# Nanobody swaps against a DUF2442 domain-containing protein

Target, a DUF2442 domain-containing protein from Streptomycetaceae: MKVRFKGSAGMDQGVREGSDALSPGAEYTVLEVSCQADGPNRFRIEYSDSELPPLFDSRLFEILDSEFHASWELSLEWDGSLTIGPAAWSVSGFWEDFMDGDGRAVEIYRSERARMMGE

Starting nanobody: EVQLVESGGGVVQPGGSLRLSCAASGFTFKYSQQYWYRQAAGIERELIARIKGRGTFYYVDSVKGRFTISRDNSENTMYLQMNSLRAEDTGLYYCAKEVTSVDFWPRKIWGQGTLVTVSS

Here is the predicted structure of the unmutated complex.
Amino acid sequence: MKVRFKGSAGMDQGVREGSDALSPGAEYTVLEVSCQADGPNRFRIEYSDSELPPLFDSRLFEILDSEFHASWELSLEWDGSLTIGPAAWSVSGFWEDFMDGDGRAVEIYRSERARMMGE
Amino acid sequence: EVQLVESGGGVVQPGGSLRLSCAASGFTFKYSQQYWYRQAAGIERELIARIKGRGTFYYVDSVKGRFTISRDNSENTMYLQMNSLRAEDTGLYYCAKEVTSVDFWPRKIWGQGTLVTVSS
Repeated sequence: MKVRFKGSAGMDQGVREGSDALSPGAEYTVLEVSCQADGPNRFRIEYSDSELPPLFDSRLFEILDSEFHASWELSLEWDGSLTIGPAAWSVSGFWEDFMDGDGRAVEIYRSERARMMGE
Repeated sequence: EVQLVESGGGVVQPGGSLRLSCAASGFTFKYSQQYWYRQAAGIERELIARIKGRGTFYYVDSVKGRFTISRDNSENTMYLQMNSLRAEDTGLYYCAKEVTSVDFWPRKIWGQGTLVTVSS
């Protein structure tokens, strides 16, 4: 799934200022979709070479390619949110381990990212 | 606690130059993007320049070719070289440092700003 950053017009100031991390008109690979039970839908995007993939408000983008990656699965979160993405990333504690620099979590992240980016 | 301090603002004539500095102190996150914003009176602050990594740059069209963002990683300091200044460049200039997480969109730590006045 690929998207283009179309701009932040009409968004809250926090969302607009956070979107300044993105490049105008740039195309991004969506690594994961987060559908919040009572909040905005969000796209996980690796927007820099830091290998930190935050969640962006999906309304910042236009969809260029809506095809799901072959590794994506639907997960129901404890709070009623839905996640569509690599099943390995939905394992409890995965993102905490990744942020701590755990070697196994980092390897799992990089492996799934490479598959989705055609690497 | 991370703190950002801008300096180098002042009063200049049209066509003049200034160099702004943004010094970071305290704990800082590696590999984060850094930004210059400006705010004219009565409007929302706007992004003018961004640097990421060792040399990937973004500039808004209104400053392209006149302003240059740079960073000295050994001094933990970011710079904005402003040339060919115009009256519309008058405003309060902020630096910001990105704080990135997997749980949220990138947030920013802000400096207090340094005033640039371009007048004849």

The target site spans a largely helical stretch from Gln13 to Ser23, a loop from Tyr47 to Pro54, strand residues Arg42, Arg44, Leu55 and Phe56, and helical Trp95. Numbering is sequential along each chain and follows no antibody scheme. All structures and changes in binding described here are computed rather than measured.

## 1. Glutamine 33 and proline 106

In the prediction, swapping glutamine 33 to alanine and proline 106 to leucine appears to compromise binding. Originally, Gln33 in CDR1 hydrogen-bonds to the backbone of target Ala21, while Pro106 in CDR3 rests against target Ala21, Tyr47, Pro54 and Phe56. The candidate cannot be placed reliably, and neither swap can be blamed alone.

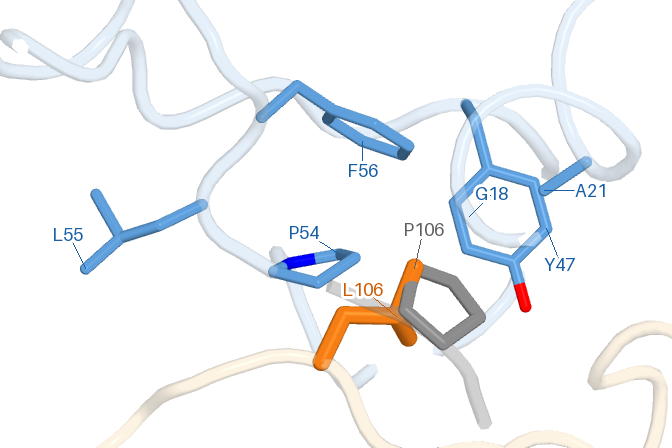
Proline 106 to leucine, with the old side chain gray, the new one orange, and target residues including Tyr47, Pro54 and Phe56 blue. Only one of the repeated predictions is pictured each time, with dashes for its possible hydrogen bonds; the text goes by what most predictions agree on, which may be fewer bonds.

## 2. Proline 106

Swapping proline 106 to glycine is expected to weaken binding greatly. No dependable binding mode emerges. Glycine removes the ring that meets target Tyr47 and Phe56, and probably loosens CDR3.

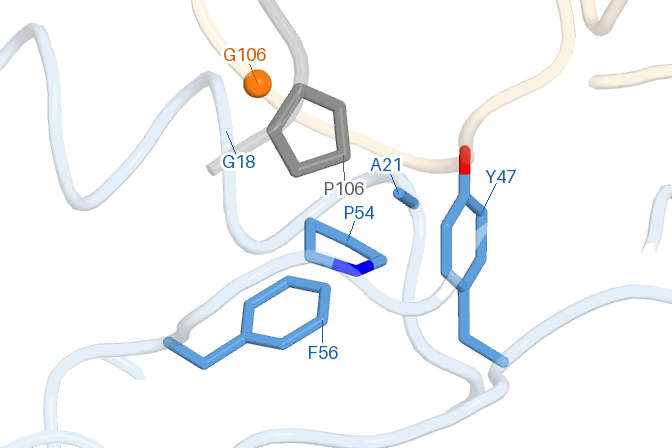
Proline 106 to glycine, overlaid on the earlier pose beside target Tyr47, Pro54 and Phe56.

## 3. Arginine 54

The predicted outcome of swapping arginine 54 to histidine is improved engagement of the target. Neither residue makes a lasting contact from this CDR2 position, and binder Tyr35 loses its packing against target Ala21, so the contacts do not explain the gain. This candidate becomes the running best.

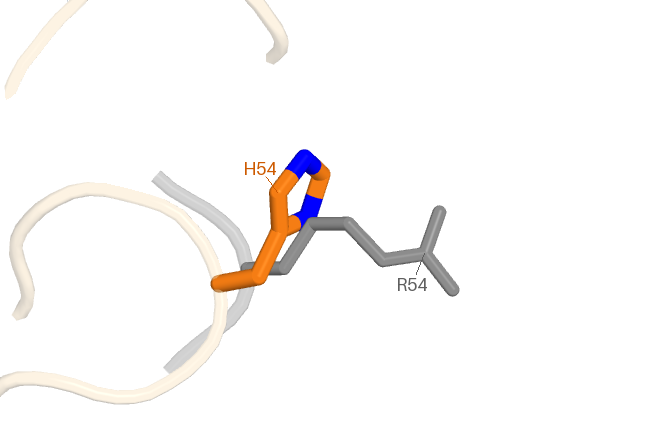
Arginine 54 to histidine, with no target residue close enough to draw.

## 4. Tryptophan 105

As modelled, swapping tryptophan 105 to threonine appears roughly neutral. The CDR3 tryptophan lies against target Gly14 and Val15 and hydrogen-bonds to the backbones of Gly14 and Leu55. Threonine bonds to target Arg42 instead, and binder Phe104 gains packing against target Arg44 and Pro53, while binder Glu98 and Val102 lose contacts. These changes may offset one another, and the swap is not kept.

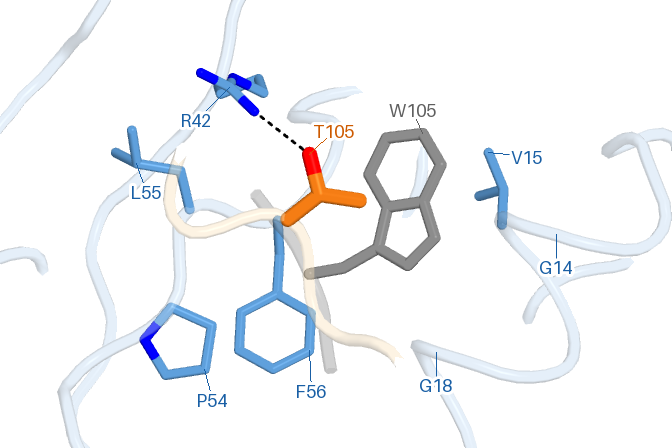
Tryptophan 105 to threonine near target Gly14, Val15, Arg42 and Leu55.

## 5. Proline 106

Swapping proline 106 to leucine alone is expected to weaken binding sharply. The nanobody has no trustworthy placement, suggesting that a larger, more flexible hydrophobic residue poorly reproduces proline's fit against target Tyr47, Pro54 and Phe56.

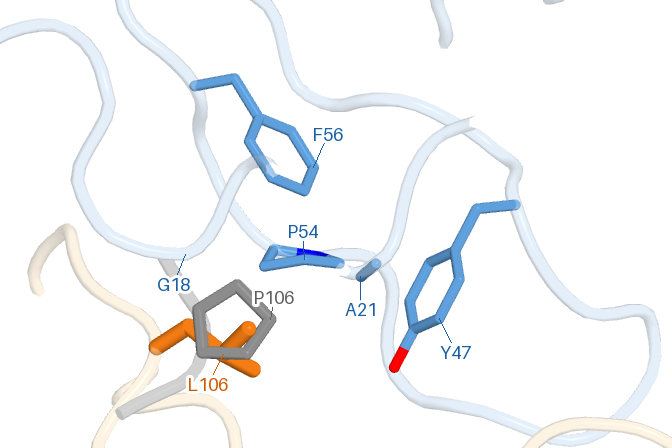
Proline 106 to leucine among target Ala21, Tyr47, Pro54 and Phe56.

## 6. Tryptophan 105 and proline 106

The computed outcome of swapping tryptophan 105 to threonine and proline 106 to leucine is a loss of engagement. Thr105 contacts target Glu17 and Arg42, and Leu106 keeps most of proline's partners, exchanging Ala21 for Gly18. However, the nanobody shifts, and its Arg45 loses a salt bridge to target Glu17. Leucine seems to fit beside the smaller neighbour, but at a cost elsewhere.

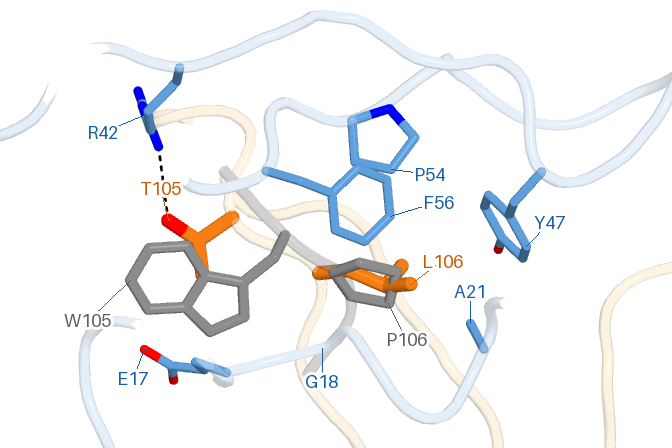
Tryptophan 105 to threonine and proline 106 to leucine near target Glu17, Arg42, Tyr47 and Phe56.

## 7. Lysine 108

In the prediction, swapping lysine 108 to arginine appears to compromise binding severely. Lys108 in CDR3 hydrogen-bonds to the backbone of target Glu17, whereas the candidate's position on the target is uncertain. Since charge is preserved, arginine's bulk or bonding geometry may be responsible.

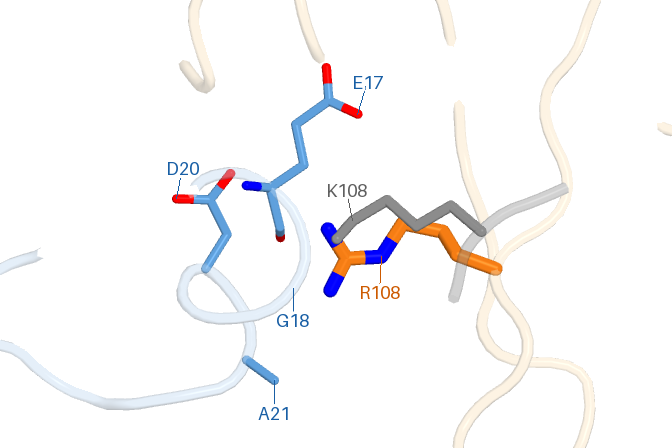
Lysine 108 to arginine, overlaid on the earlier pose beside target Glu17, Gly18 and Asp20.

## 8. Arginine 50

Swapping arginine 50 to phenylalanine is expected to weaken binding. Arg50 in CDR2 hydrogen-bonds to target Ser23 and the backbones of Asp20 and Leu22. Phenylalanine only grazes the latter two, and its ring's lack of hydrogen-bond donors likely explains the loss.

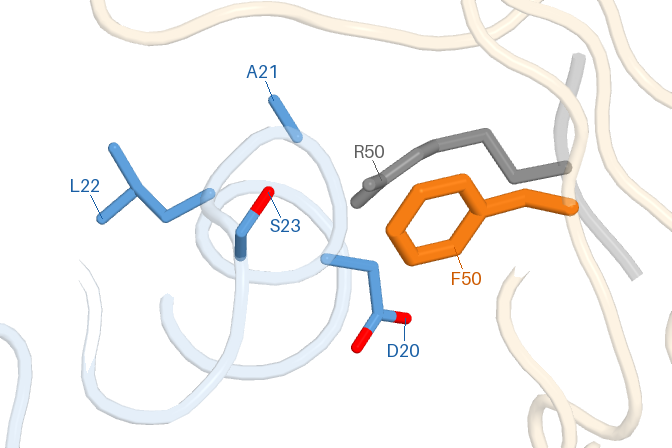
Arginine 50 to phenylalanine beside target Asp20, Leu22 and Ser23.

## 9. Serine 101

For engagement of the target, the predicted outcome of swapping serine 101 to isoleucine is a large loss. Ser101 in CDR3 merely brushes target Pro53 and Pro54, and the candidate yields no reliable complex. The branched side chain may crowd the loop, though such faint contacts establish no cause.

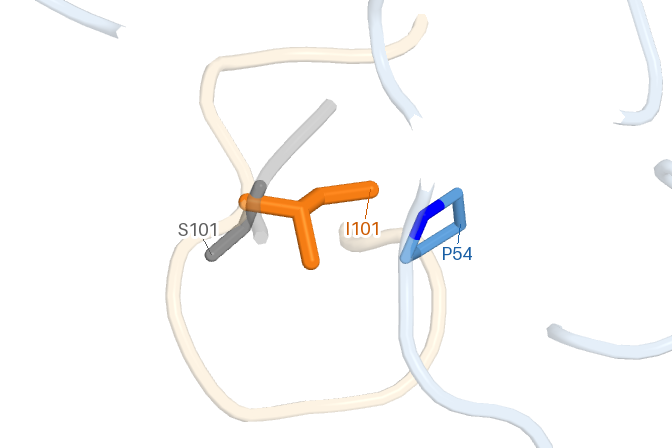
Serine 101 to isoleucine beside target Pro54.

## 10. Glutamate 98 and proline 106

As modelled, swapping glutamate 98 to serine and proline 106 to leucine appears to compromise binding heavily. Both original CDR3 residues contact target Tyr47, with Glu98 supplying a hydrogen bond, and no convincing pose remains without them. Leucine alone already does comparable damage, so serine's contribution is unknown.

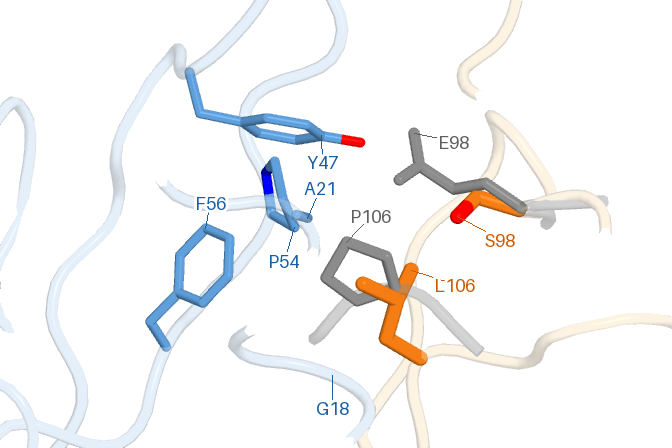
Glutamate 98 to serine and proline 106 to leucine, overlaid on the earlier pose near target Ala21, Tyr47 and Phe56.

## 11. Lysine 52 and tryptophan 105

Swapping lysine 52 to threonine and tryptophan 105 to threonine is expected to improve binding. Lys52 in CDR2 skims target Tyr47 and Ser48, while Thr52 has no persistent partner. Thr105 again bonds to target Arg42, binder Phe104 settles against target Arg44 and Pro54, and binder Glu98 loses its bond to Tyr47.

Because Thr105 alone is about neutral, Thr52 seems to contribute, independently or in combination, although its contacts do not show how. Both swaps enter the running best.

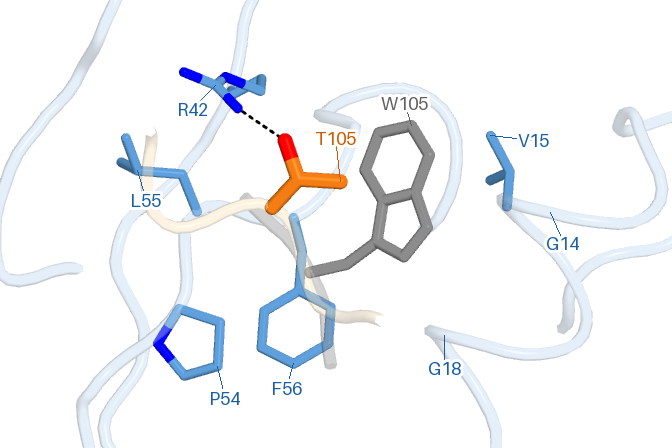
Tryptophan 105 to threonine beside target Gly14, Arg42, Pro54 and Leu55.

## 12. Glutamate 98

The computed outcome of swapping glutamate 98 to arginine is a steep loss of engagement. Glu98 now touches target Ala21, Tyr47 and Glu51 only lightly, yet arginine leaves the binding mode unresolved. Its greater length, reversed charge or both may be unsuitable here.

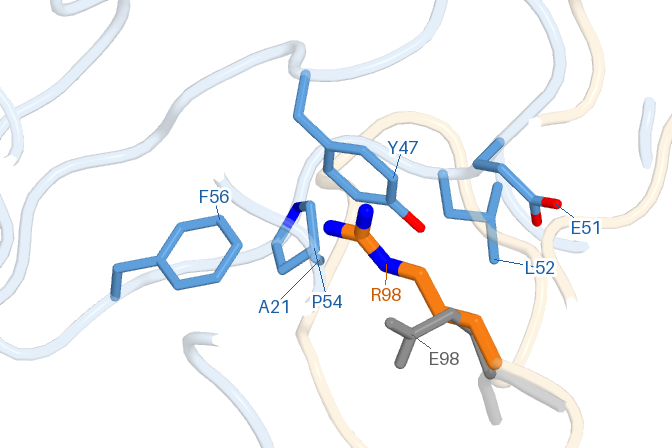
Glutamate 98 to arginine, overlaid on the earlier pose near target Ala21, Tyr47 and Glu51.

## 13. Glutamate 98

In the prediction, swapping glutamate 98 to aspartate appears to boost binding greatly. Aspartate replaces glutamate's glancing contacts with a hydrogen bond and packing against target Tyr47, and binder Thr100 gains a bond to the backbone of target Leu52. Being one methylene shorter probably positions the carboxylate better. This candidate becomes the running best.

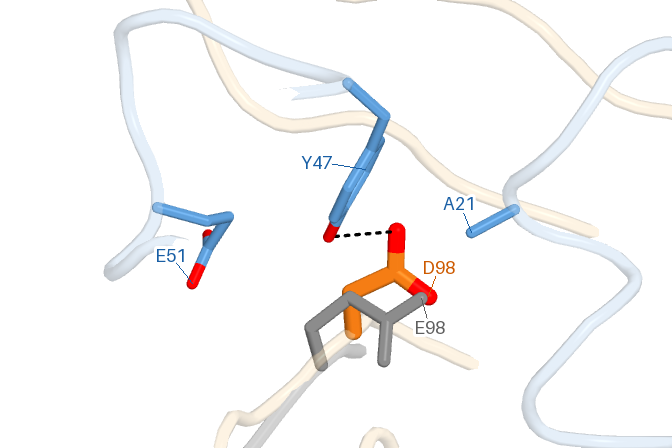
Glutamate 98 to aspartate beside target Ala21, Tyr47 and Glu51.

## 14. Arginine 50 and aspartate 103

Swapping arginine 50 to glycine and aspartate 103 to methionine is expected to weaken binding drastically. The candidate cannot be positioned with confidence. Glycine removes the side chain that bonds to target Asp20, Leu22 and Ser23, whereas Asp103 in CDR3 bonds to target Arg42 through its own backbone. Losing arginine plausibly matters, but the two effects are not separated.

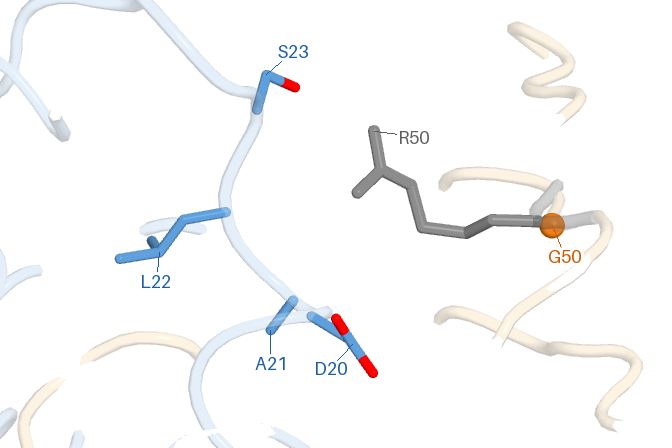
Arginine 50 to glycine, overlaid on the earlier pose beside target Asp20, Leu22 and Ser23.

## 15. Phenylalanine 104

The predicted outcome of swapping phenylalanine 104 to glutamate is weaker engagement. This CDR3 residue nestles against target Arg44, Pro54, Leu55 and Trp95, while glutamate keeps only the backbone hydrogen bond to Leu55. Binder Thr100 and Val102 gain hydrogen bonds, but these apparently cannot offset the missing packing and the broken salt bridge between binder Arg45 and target Glu17.

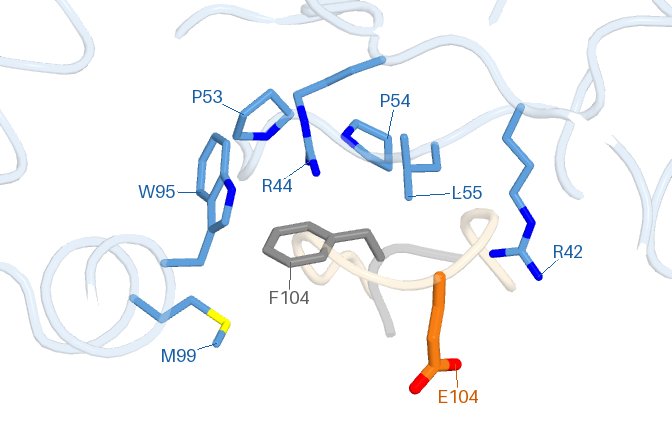
Phenylalanine 104 to glutamate among target Arg44, Pro54, Leu55 and Trp95.

## 16. Phenylalanine 104

As modelled, swapping phenylalanine 104 to glutamine appears to compromise binding. Glutamine retains the backbone bond and the packing against target Leu55 and Trp95, and hydrogen-bonds to target Arg44, but no longer packs against Arg44 or Pro54. A broad aromatic face seems to suit this patch better than either polar replacement.

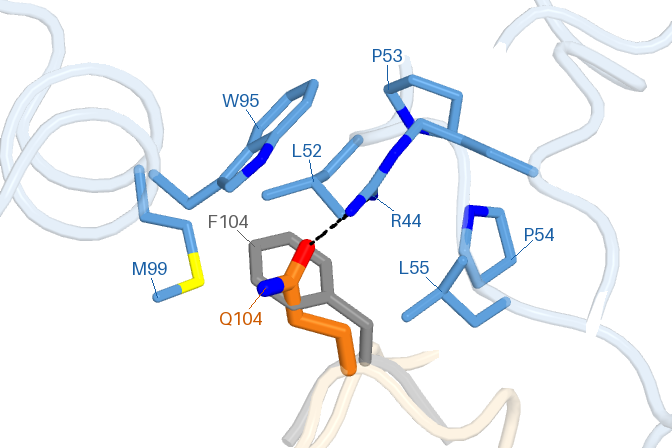
Phenylalanine 104 to glutamine among target Arg44, Pro54, Leu55 and Trp95.

## The overall best design

Candidate 13 is the overall best: EVQLVESGGGVVQPGGSLRLSCAASGFTFKYSQQYWYRQAAGIERELIARITGHGTFYYVDSVKGRFTISRDNSENTMYLQMNSLRAEDTGLYYCAKDVTSVDFTPRKIWGQGTLVTVSS

It carries lysine 52 to threonine, arginine 54 to histidine, glutamate 98 to aspartate and tryptophan 105 to threonine, and is predicted to bind far better than the starting nanobody. Its interface is modelled confidently and includes a hydrogen bond from binder His54 to target Asp49 and a salt bridge from binder Lys97 to target Glu51.

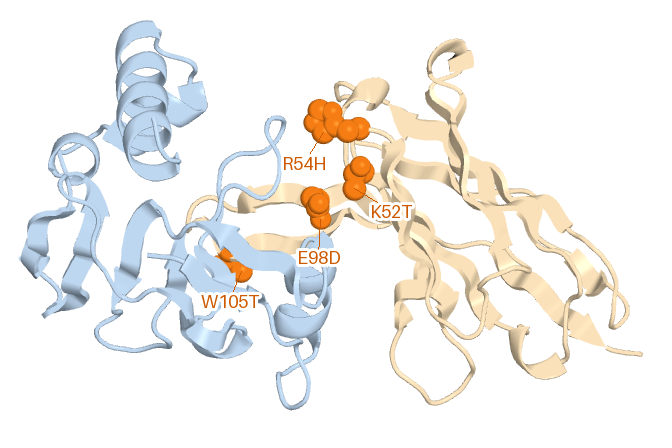
The whole final complex, with the target pale blue, the binder pale orange and side chains that differ from the start as orange spheres.

## What this target wants from a binder

The predictions favor a CDR3 with a short acid at 98 for target Tyr47, an aromatic ring at 104 against target Arg44, Leu55 and Trp95, and proline at 106 against target Pro54 and Phe56. Position 105 accepts tryptophan or threonine, with threonine favored alongside Thr52 in a binder carrying His54.

Along the target's Glu17 to Ser23 stretch, they favor hydrogen-bond donors, specifically the binder's Arg50 and Lys108. Framework Tyr37 and Arg45 also engage target Asp20 and Glu17, respectively, although no swap tests them.

The predictions disfavor arginine at 98 or 108, isoleucine in place of the small Ser101, glutamate or glutamine at 104, glycine or leucine at 106, and removal of the donors at 50. Side-chain length and shape deserve as much attention as charge, since swaps that preserve charge produce both a large predicted gain and a large predicted loss.